# Designing a minibinder against a putative phospholipase C-beta-2

The helical site on this putative phospholipase C-beta-2 from Planctomycetota posed a problem of mixed chemistry. Nonpolar side chains lay among acidic and polar ones, and a binder that covers such a surface must compensate for the water it strips from the polar groups. All structures and rankings here were computed predictions of binding, not measurements.

Target sequence, possibly a single domain: MTSQAQTVPEILRRIHSLYLQLDELRGRLMKGPRLAQAHQEQIRQAEKNLELTKKAHTEARMASHAKQLEYEQKLADIQRRKGRLLECDDNREYQLLKDQIAADEMAASVLADEAIELMARVEEMAVKVQEAEAAVAAAKETAARWQEEFARQEPIIRSDMAEVEKELKHLITQLDAMLPYEIKDLYQRTLRSKGSDALAPLRGEFCGGCNQHVPINMRSELICGKPIWCRSCGRLLYIADEGR

Starting binder: MTELEKAGQKRWKRIRREALRKFKEEFKEAGLPPPSMKDLKKMMKEAMKAYRAEMKVIKEAAQ

Co-folded model of the target and the binder:
């Protein structure tokens, strides 16, 4: 990290690198609360789906029960008419009851079909409730696992940030001693206010921050070691490599 | 949802419908009254057992 002799471009390059590292660490630190909110929303959606699925299961059970009662009533009607048939003395009445019993048995057969299908639907919904319960449990487990990981990472992230900030302060102090006093106030304000947005490498003929062309006279001054600001974006430029 | 789940639901529907048709026919041929709701529930449980046994064989053959 440290070298025995550092040039202004090397110091600026290192400062920019440290600001970028700080941005990355801050981003990781801010993800914790945002991910926690996302996980809580996932849990709420799973719980809502479970509630809706339980309601649908209850509705299926009610429909099944109603059809079962309808079937049982039809069976009772058939038995009552068969009892009347056994007591029948008139051939005309006998044939009428027989026809009515046959019609009732056909209706009962349809009701049996419907009752069996509704019973199958109840079982299908019971499985869906179990699946929805598992989804809630899985969402809660995932949220807990992410919270534990962030809790383990947070102090490491904060320690790394402190180390980066310490080195950054050292390099800025070193830069302060190397630059003309005439521009000291401007570059200090720029670094404090913009951080990583205060600096850019010169990439060929272009600002590495905004990708706008940098005139040849400015590039020549930069090579000579003068502090040069990009006229398009205001970033402090530095040469990206050691071979000026 | 899945192709396996859809195929299983279709097979289950066919099995329970065939079981009910045979059950009704057996009662009629025996001269018995139409099956009670208790009889139908028992038939349904046996149909489910048959379905599960068949699906277990199919899943084992597919590996």

Each trial mutated the template, meaning the best binder so far.

## Trial 1: L20->Y

Binder L20, in helix 1, lay against target D113 and I116. With tyrosine there, the design ranked lower. No reliable pose emerged, so crowding by the larger ring was only a possible explanation.

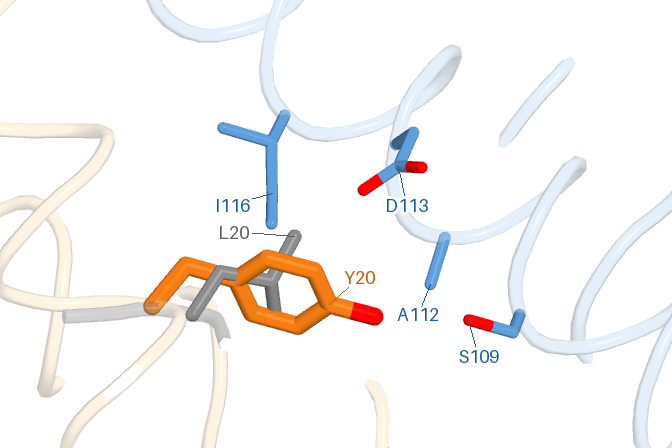
L20->Y, with the old side chain in gray, the new one in orange, and target S109, A112, D113 and I116 in blue. In every panel, a dashed line is a polar contact in that particular model; the description keeps to bonds found in a majority of the models.

## Trial 2: E5->D

Binder E5, early in helix 1, had no lasting contact with the target. The shorter acid ranked far higher, and this design became the template. D5 made no steady contact either, leaving the gain unexplained.

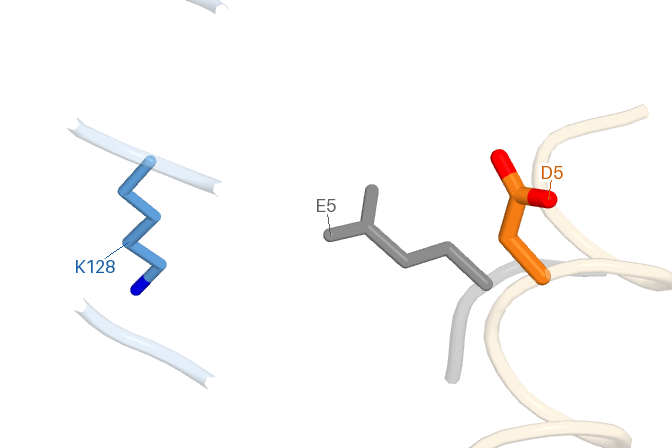
E5->D, shown with target K128.

## Trial 3: R16->K and M44->W

In helix 1, binder R16 formed a salt bridge with target E117 and touched A120. In helix 2, binder M44 covered target I116, M119 and A120. The double mutant ranked far lower.

K16 kept the salt bridge and lay against target I116 and A120, while W44 retained methionine's partners and added target E123. Binder L40 also reached target A112. The rigid indole may have fitted poorly, or lysine may have been an inferior partner for the acid, but the effects could not be separated.

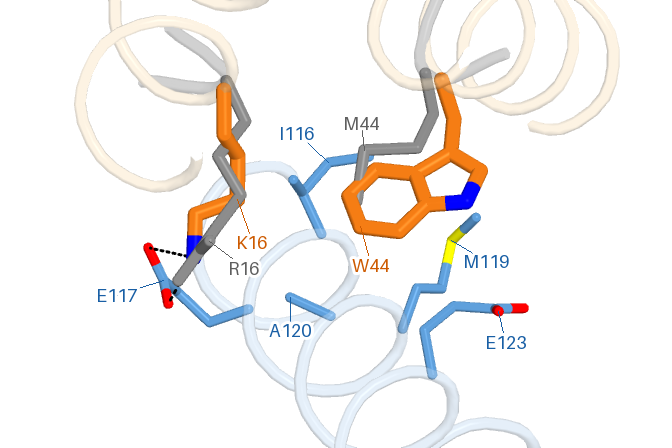
R16->K and M44->W with target I116, E117, M119, A120 and E123.

## Trial 4: M48->L

Binder M48, in helix 2, had no consistent target partner. Leucine sent the design far lower in the ranking. L48 only grazed target A120 and E123, and binder L40 picked up target A112, small changes that did not explain the drop.

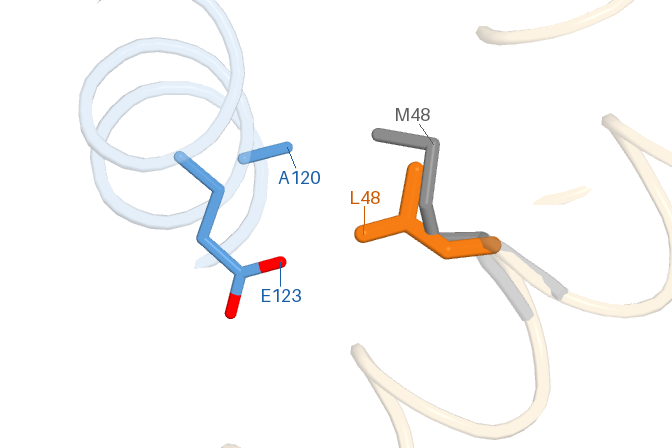
M48->L near target A120 and E123, with the old binder superimposed on the new pose.

## Trial 5: E29->K and K41->R

Binder E29, in helix 1, lacked steady target contacts, whereas K41, in helix 2, hydrogen-bonded to target Q68 and rested on M119. The pair ranked higher, and both mutations entered the template.

R41 kept the same interactions, and K29 remained unengaged. Arginine's broad guanidinium group may have offered better hydrogen-bond geometry, or the charge reversal at position 29 may have suited the acidic site from a distance. Neither mutation was tested alone.

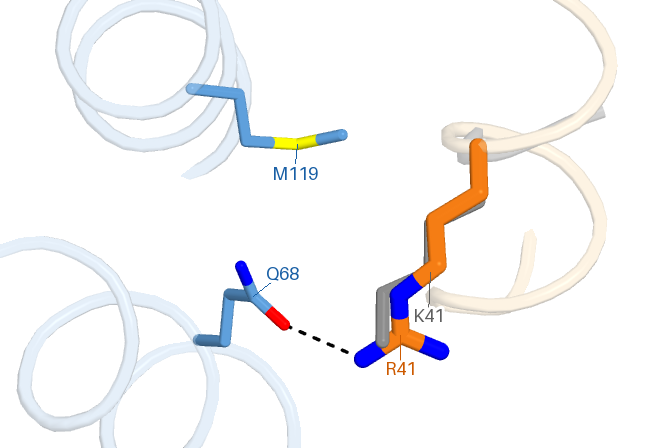
K41->R with target Q68 and M119.

## Trial 6: M48->L and M55->E

Neither of these methionines in binder helix 2 touched the target consistently. Replacing both left the rank essentially unchanged, so the template stayed. L48 now rested against target E123, with no evident benefit, and E55 found no partner.

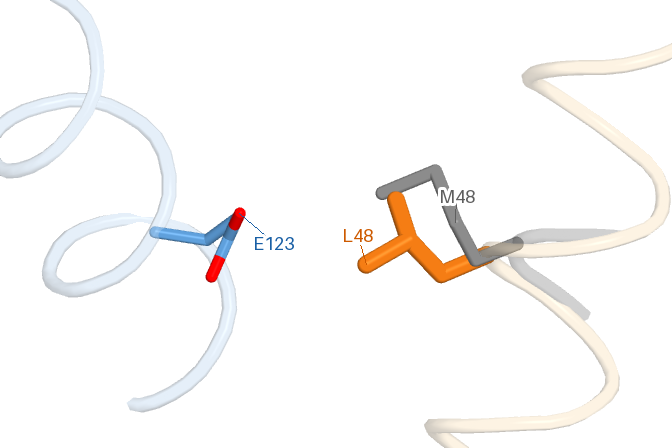
M48->L beside target E123.

## Trial 7: M43->I

Binder M43, in helix 2, leaned on target I116. The isoleucine variant ranked about level and was not kept. I43 lost that contact and binder R41 lost its packing against target M119, while binder L40 gained target A112. The new packing may have offset the losses, or the lost contacts may have mattered little.

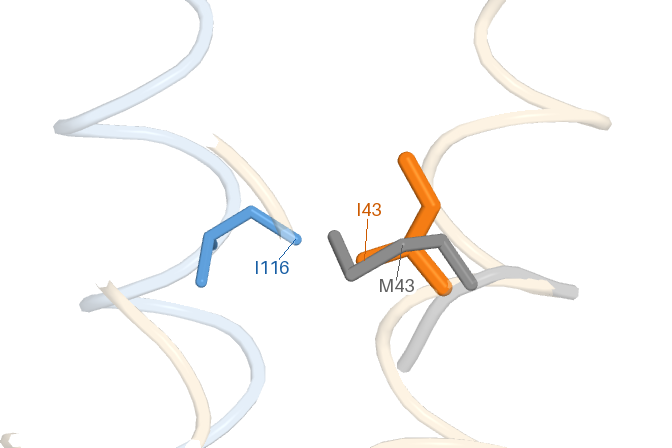
M43->I with target I116.

## Trial 8: K22->R and I58->L

Binder K22, in helix 1, and I58, in helix 2, had no regular part in the interface. The ranking hardly moved, and the template stood. Neither replacement engaged the target, which probably explained the tolerance of these conservative changes.

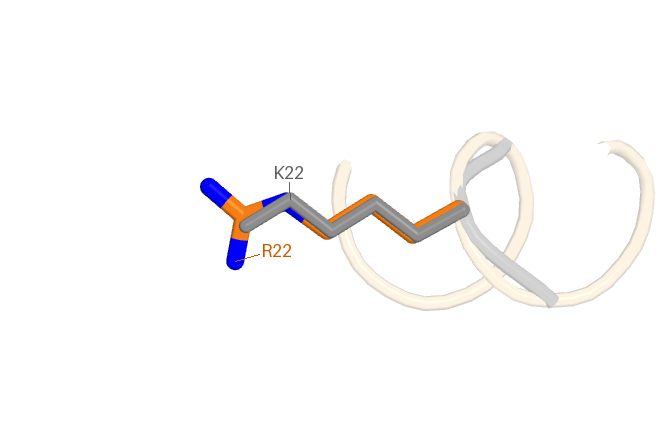
K22->R, with no target residue near enough to draw.

## Trial 9: M48->L

Binder M48, still without a stable partner, was again mutated alone, now in the template carrying K29 and R41. This time the design ranked about the same, and it was set aside. L48 made no lasting contact. The penalty in trial 4 may therefore have reflected that background or variability in the prediction.

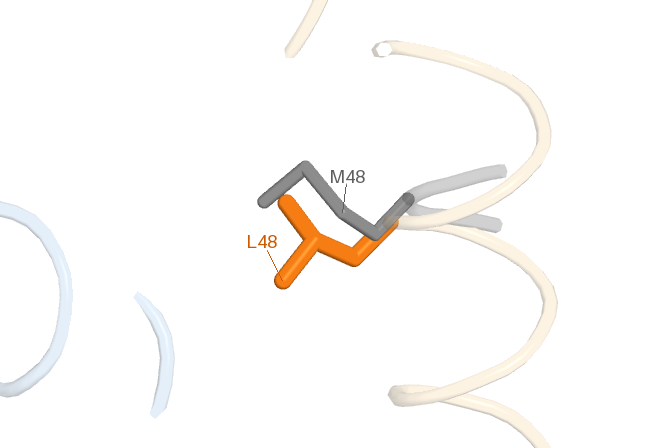
M48->L, with no target residue within drawing range.

## Trial 10: L20->Y

Tyrosine was also retried at binder L20, which packed against target D113 and I116. Once more it ranked lower.

Y20 kept those partners and added target A112, while binder M37 reached target M119 and binder M48 reached target E123. However, binder K24 lost its packing on target S109 and its hydrogen bond to that residue's backbone, and binder R41 came off target M119. The ring plausibly disturbed neighboring interactions worth more than the added contacts.

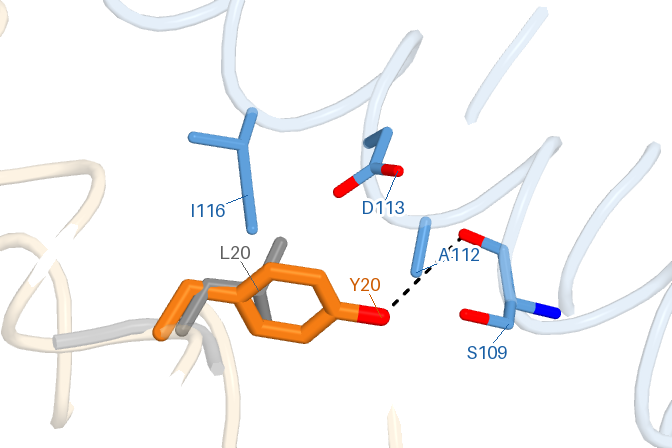
L20->Y among target S109, A112, D113 and I116.

## Trial 11: F23->L and V57->A

Binder F23, in helix 1, and V57, in helix 2, made no sustained target contact. Shrinking both gave a similar rank, and neither change was retained. The new side chains also stayed out of the interface, although binder L40 gained target A112.

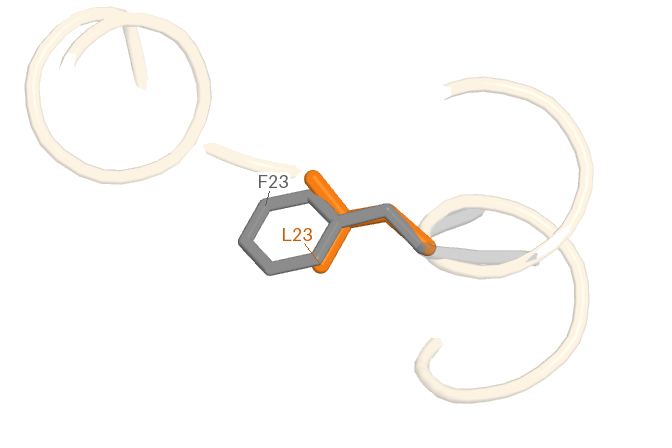
F23->L, with no target residue close enough to show.

## Trial 12: L20->F and M37->R

Binder L20 touched target D113 and I116, while binder M37, early in helix 2, nestled against target Q68, Y71 and E72. This combination ranked far lower.

F20 added target A112. R37 hydrogen-bonded to target H65 and Q68, still packed against Q68 and formed a salt bridge with E72, but no longer lay on Y71. Binder L40 gained target A112, I116 and M119, whereas binder K24 lost its hold on target S109. That loss echoed trial 10, suggesting that a ring at position 20 displaced K24. Giving up methionine's packing on the target tyrosine may also have contributed.

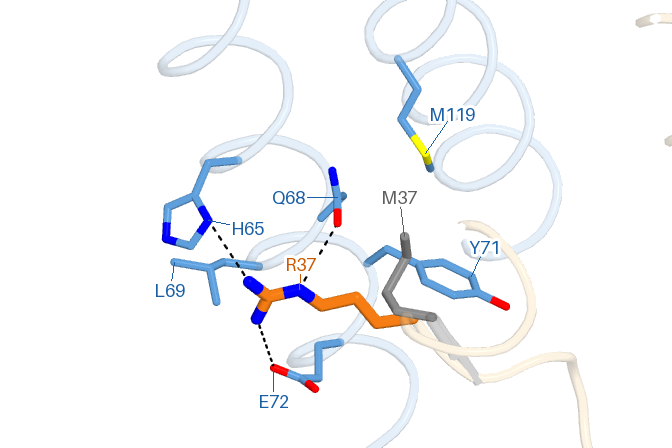
M37->R with target H65, Q68, L69, Y71, E72 and M119.

## Trial 13: V57->A

Binder V57, with no steady target partner, was next changed alone. The design ranked alongside the template and did not replace it. A57 was equally uninvolved, consistent with a position that mattered little to the interface.

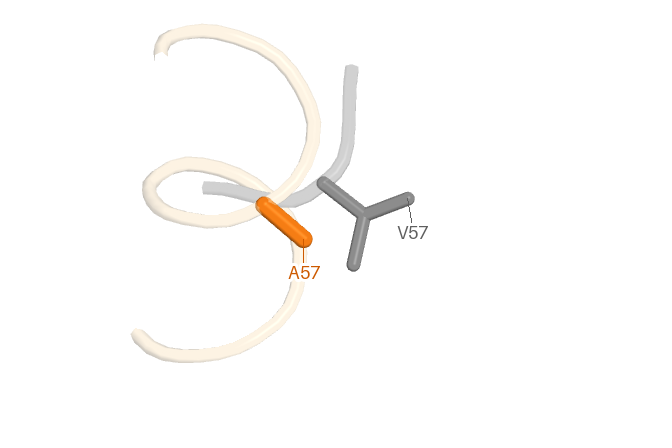
V57->A, with no target residue near enough to appear.

## Trial 14: D5->E and K22->R

Neither D5 nor K22, in binder helix 1, held a target contact. Restoring the original glutamate together with R22 made no appreciable difference to the rank, so the template kept D5 and K22.

The replacements gained no contacts. Because R22 had also appeared neutral in trial 8, the large gain in trial 2 seemed to depend on the background or on variability in the prediction.

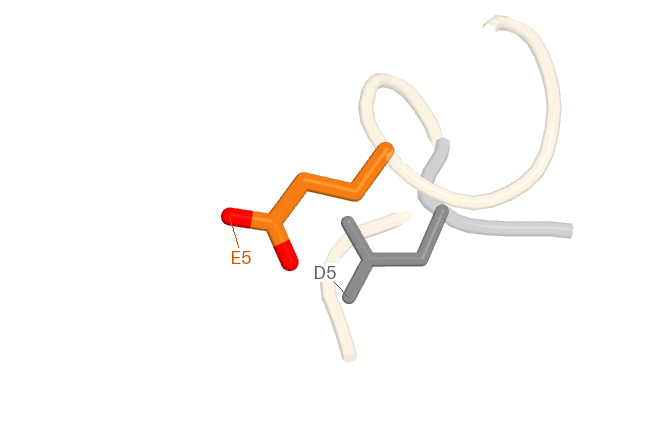
D5->E, with no target residue close enough to draw.

## Trial 15: P35->L and M37->E

Binder P35, in the loop, hydrogen-bonded through its backbone to target Y71, and binder M37 contacted target Q68, Y71 and E72. The variant ranked far below the template and could not be placed with confidence. Removing proline may have loosened the loop, and glutamate may have been repelled by target E72.

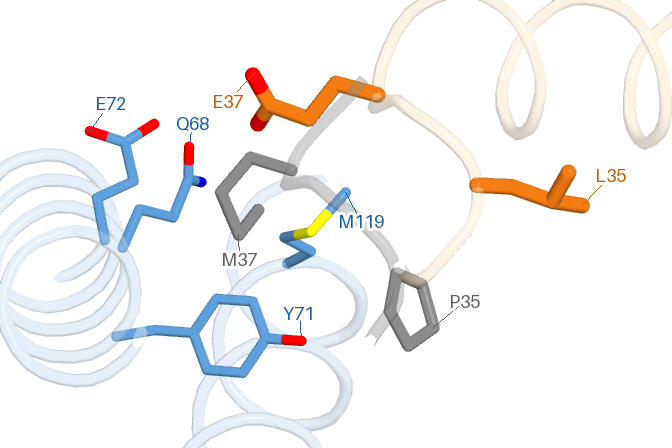
P35->L and M37->E, overlaid on the earlier design's pose, with target Q68, Y71, E72 and M119.

## Trial 16: M37->E and R41->Q

Binder M37 sat against target Q68, Y71 and E72, while binder R41 bonded to target Q68 and touched M119. With both mutated, the design ranked far lower, again without a dependable pose. The shared E37 made an acid near target E72 a likely culprit, although it was never isolated and Q41 also removed a positive charge.

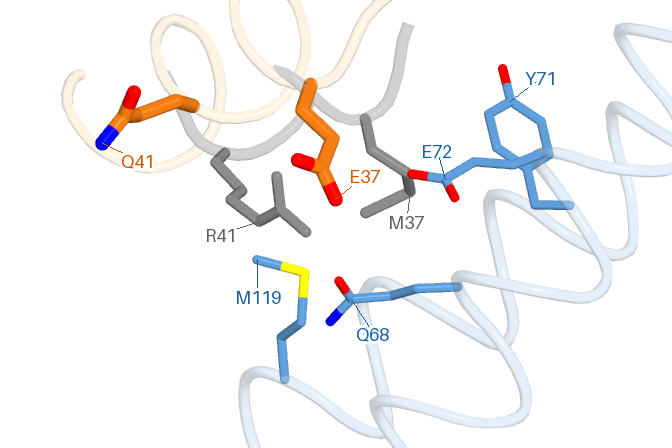
M37->E and R41->Q, overlaid on the earlier design's pose, with target Q68, Y71, E72 and M119.

## The final design and the target's preferences

The best design came from trial 5 and carried E5->D, E29->K and K41->R. It ranked far higher than the start, with a confidently predicted interface.

Final binder: MTELDKAGQKRWKRIRREALRKFKEEFKKAGLPPPSMKDLRKMMKEAMKAYRAEMKVIKEAAQ

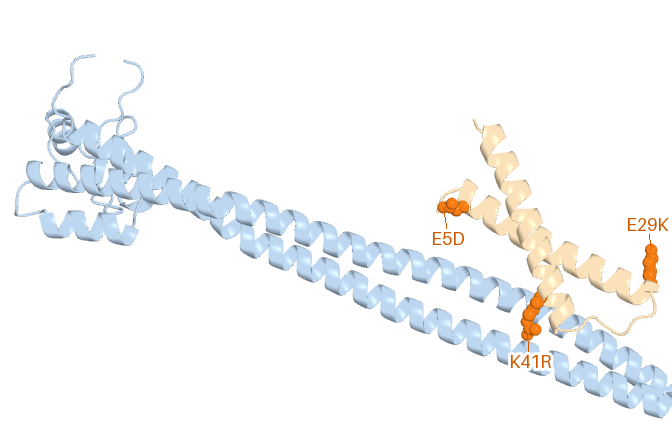
The final complex, with the target in pale blue, the binder in pale orange and the mutated side chains as orange spheres.

The predictions favored a nonpolar center, with binder L20, M43 and M44 around target I116, and M44 extending to target M119 and A120. Of these, position 43 tolerated isoleucine. Binder M37 and L40 packed against target Y71, which also bonded to the backbone of binder P35, while binder P34 rested on target L75. Long basic side chains served the polar groups: R16 for target E117, K24 for target S109 and D113, and R41 for target Q68. Binder D5 and K29 were retained without a demonstrated contact role.

The predictions also favored leucine over an aromatic ring at binder position 20. On evidence from paired mutations only, they disfavored either charge at position 37 and the combination of K16 with W44. Overall, they favored preserving the aliphatic packing and its neighboring hydrogen bonds over adding bulk for extra contacts.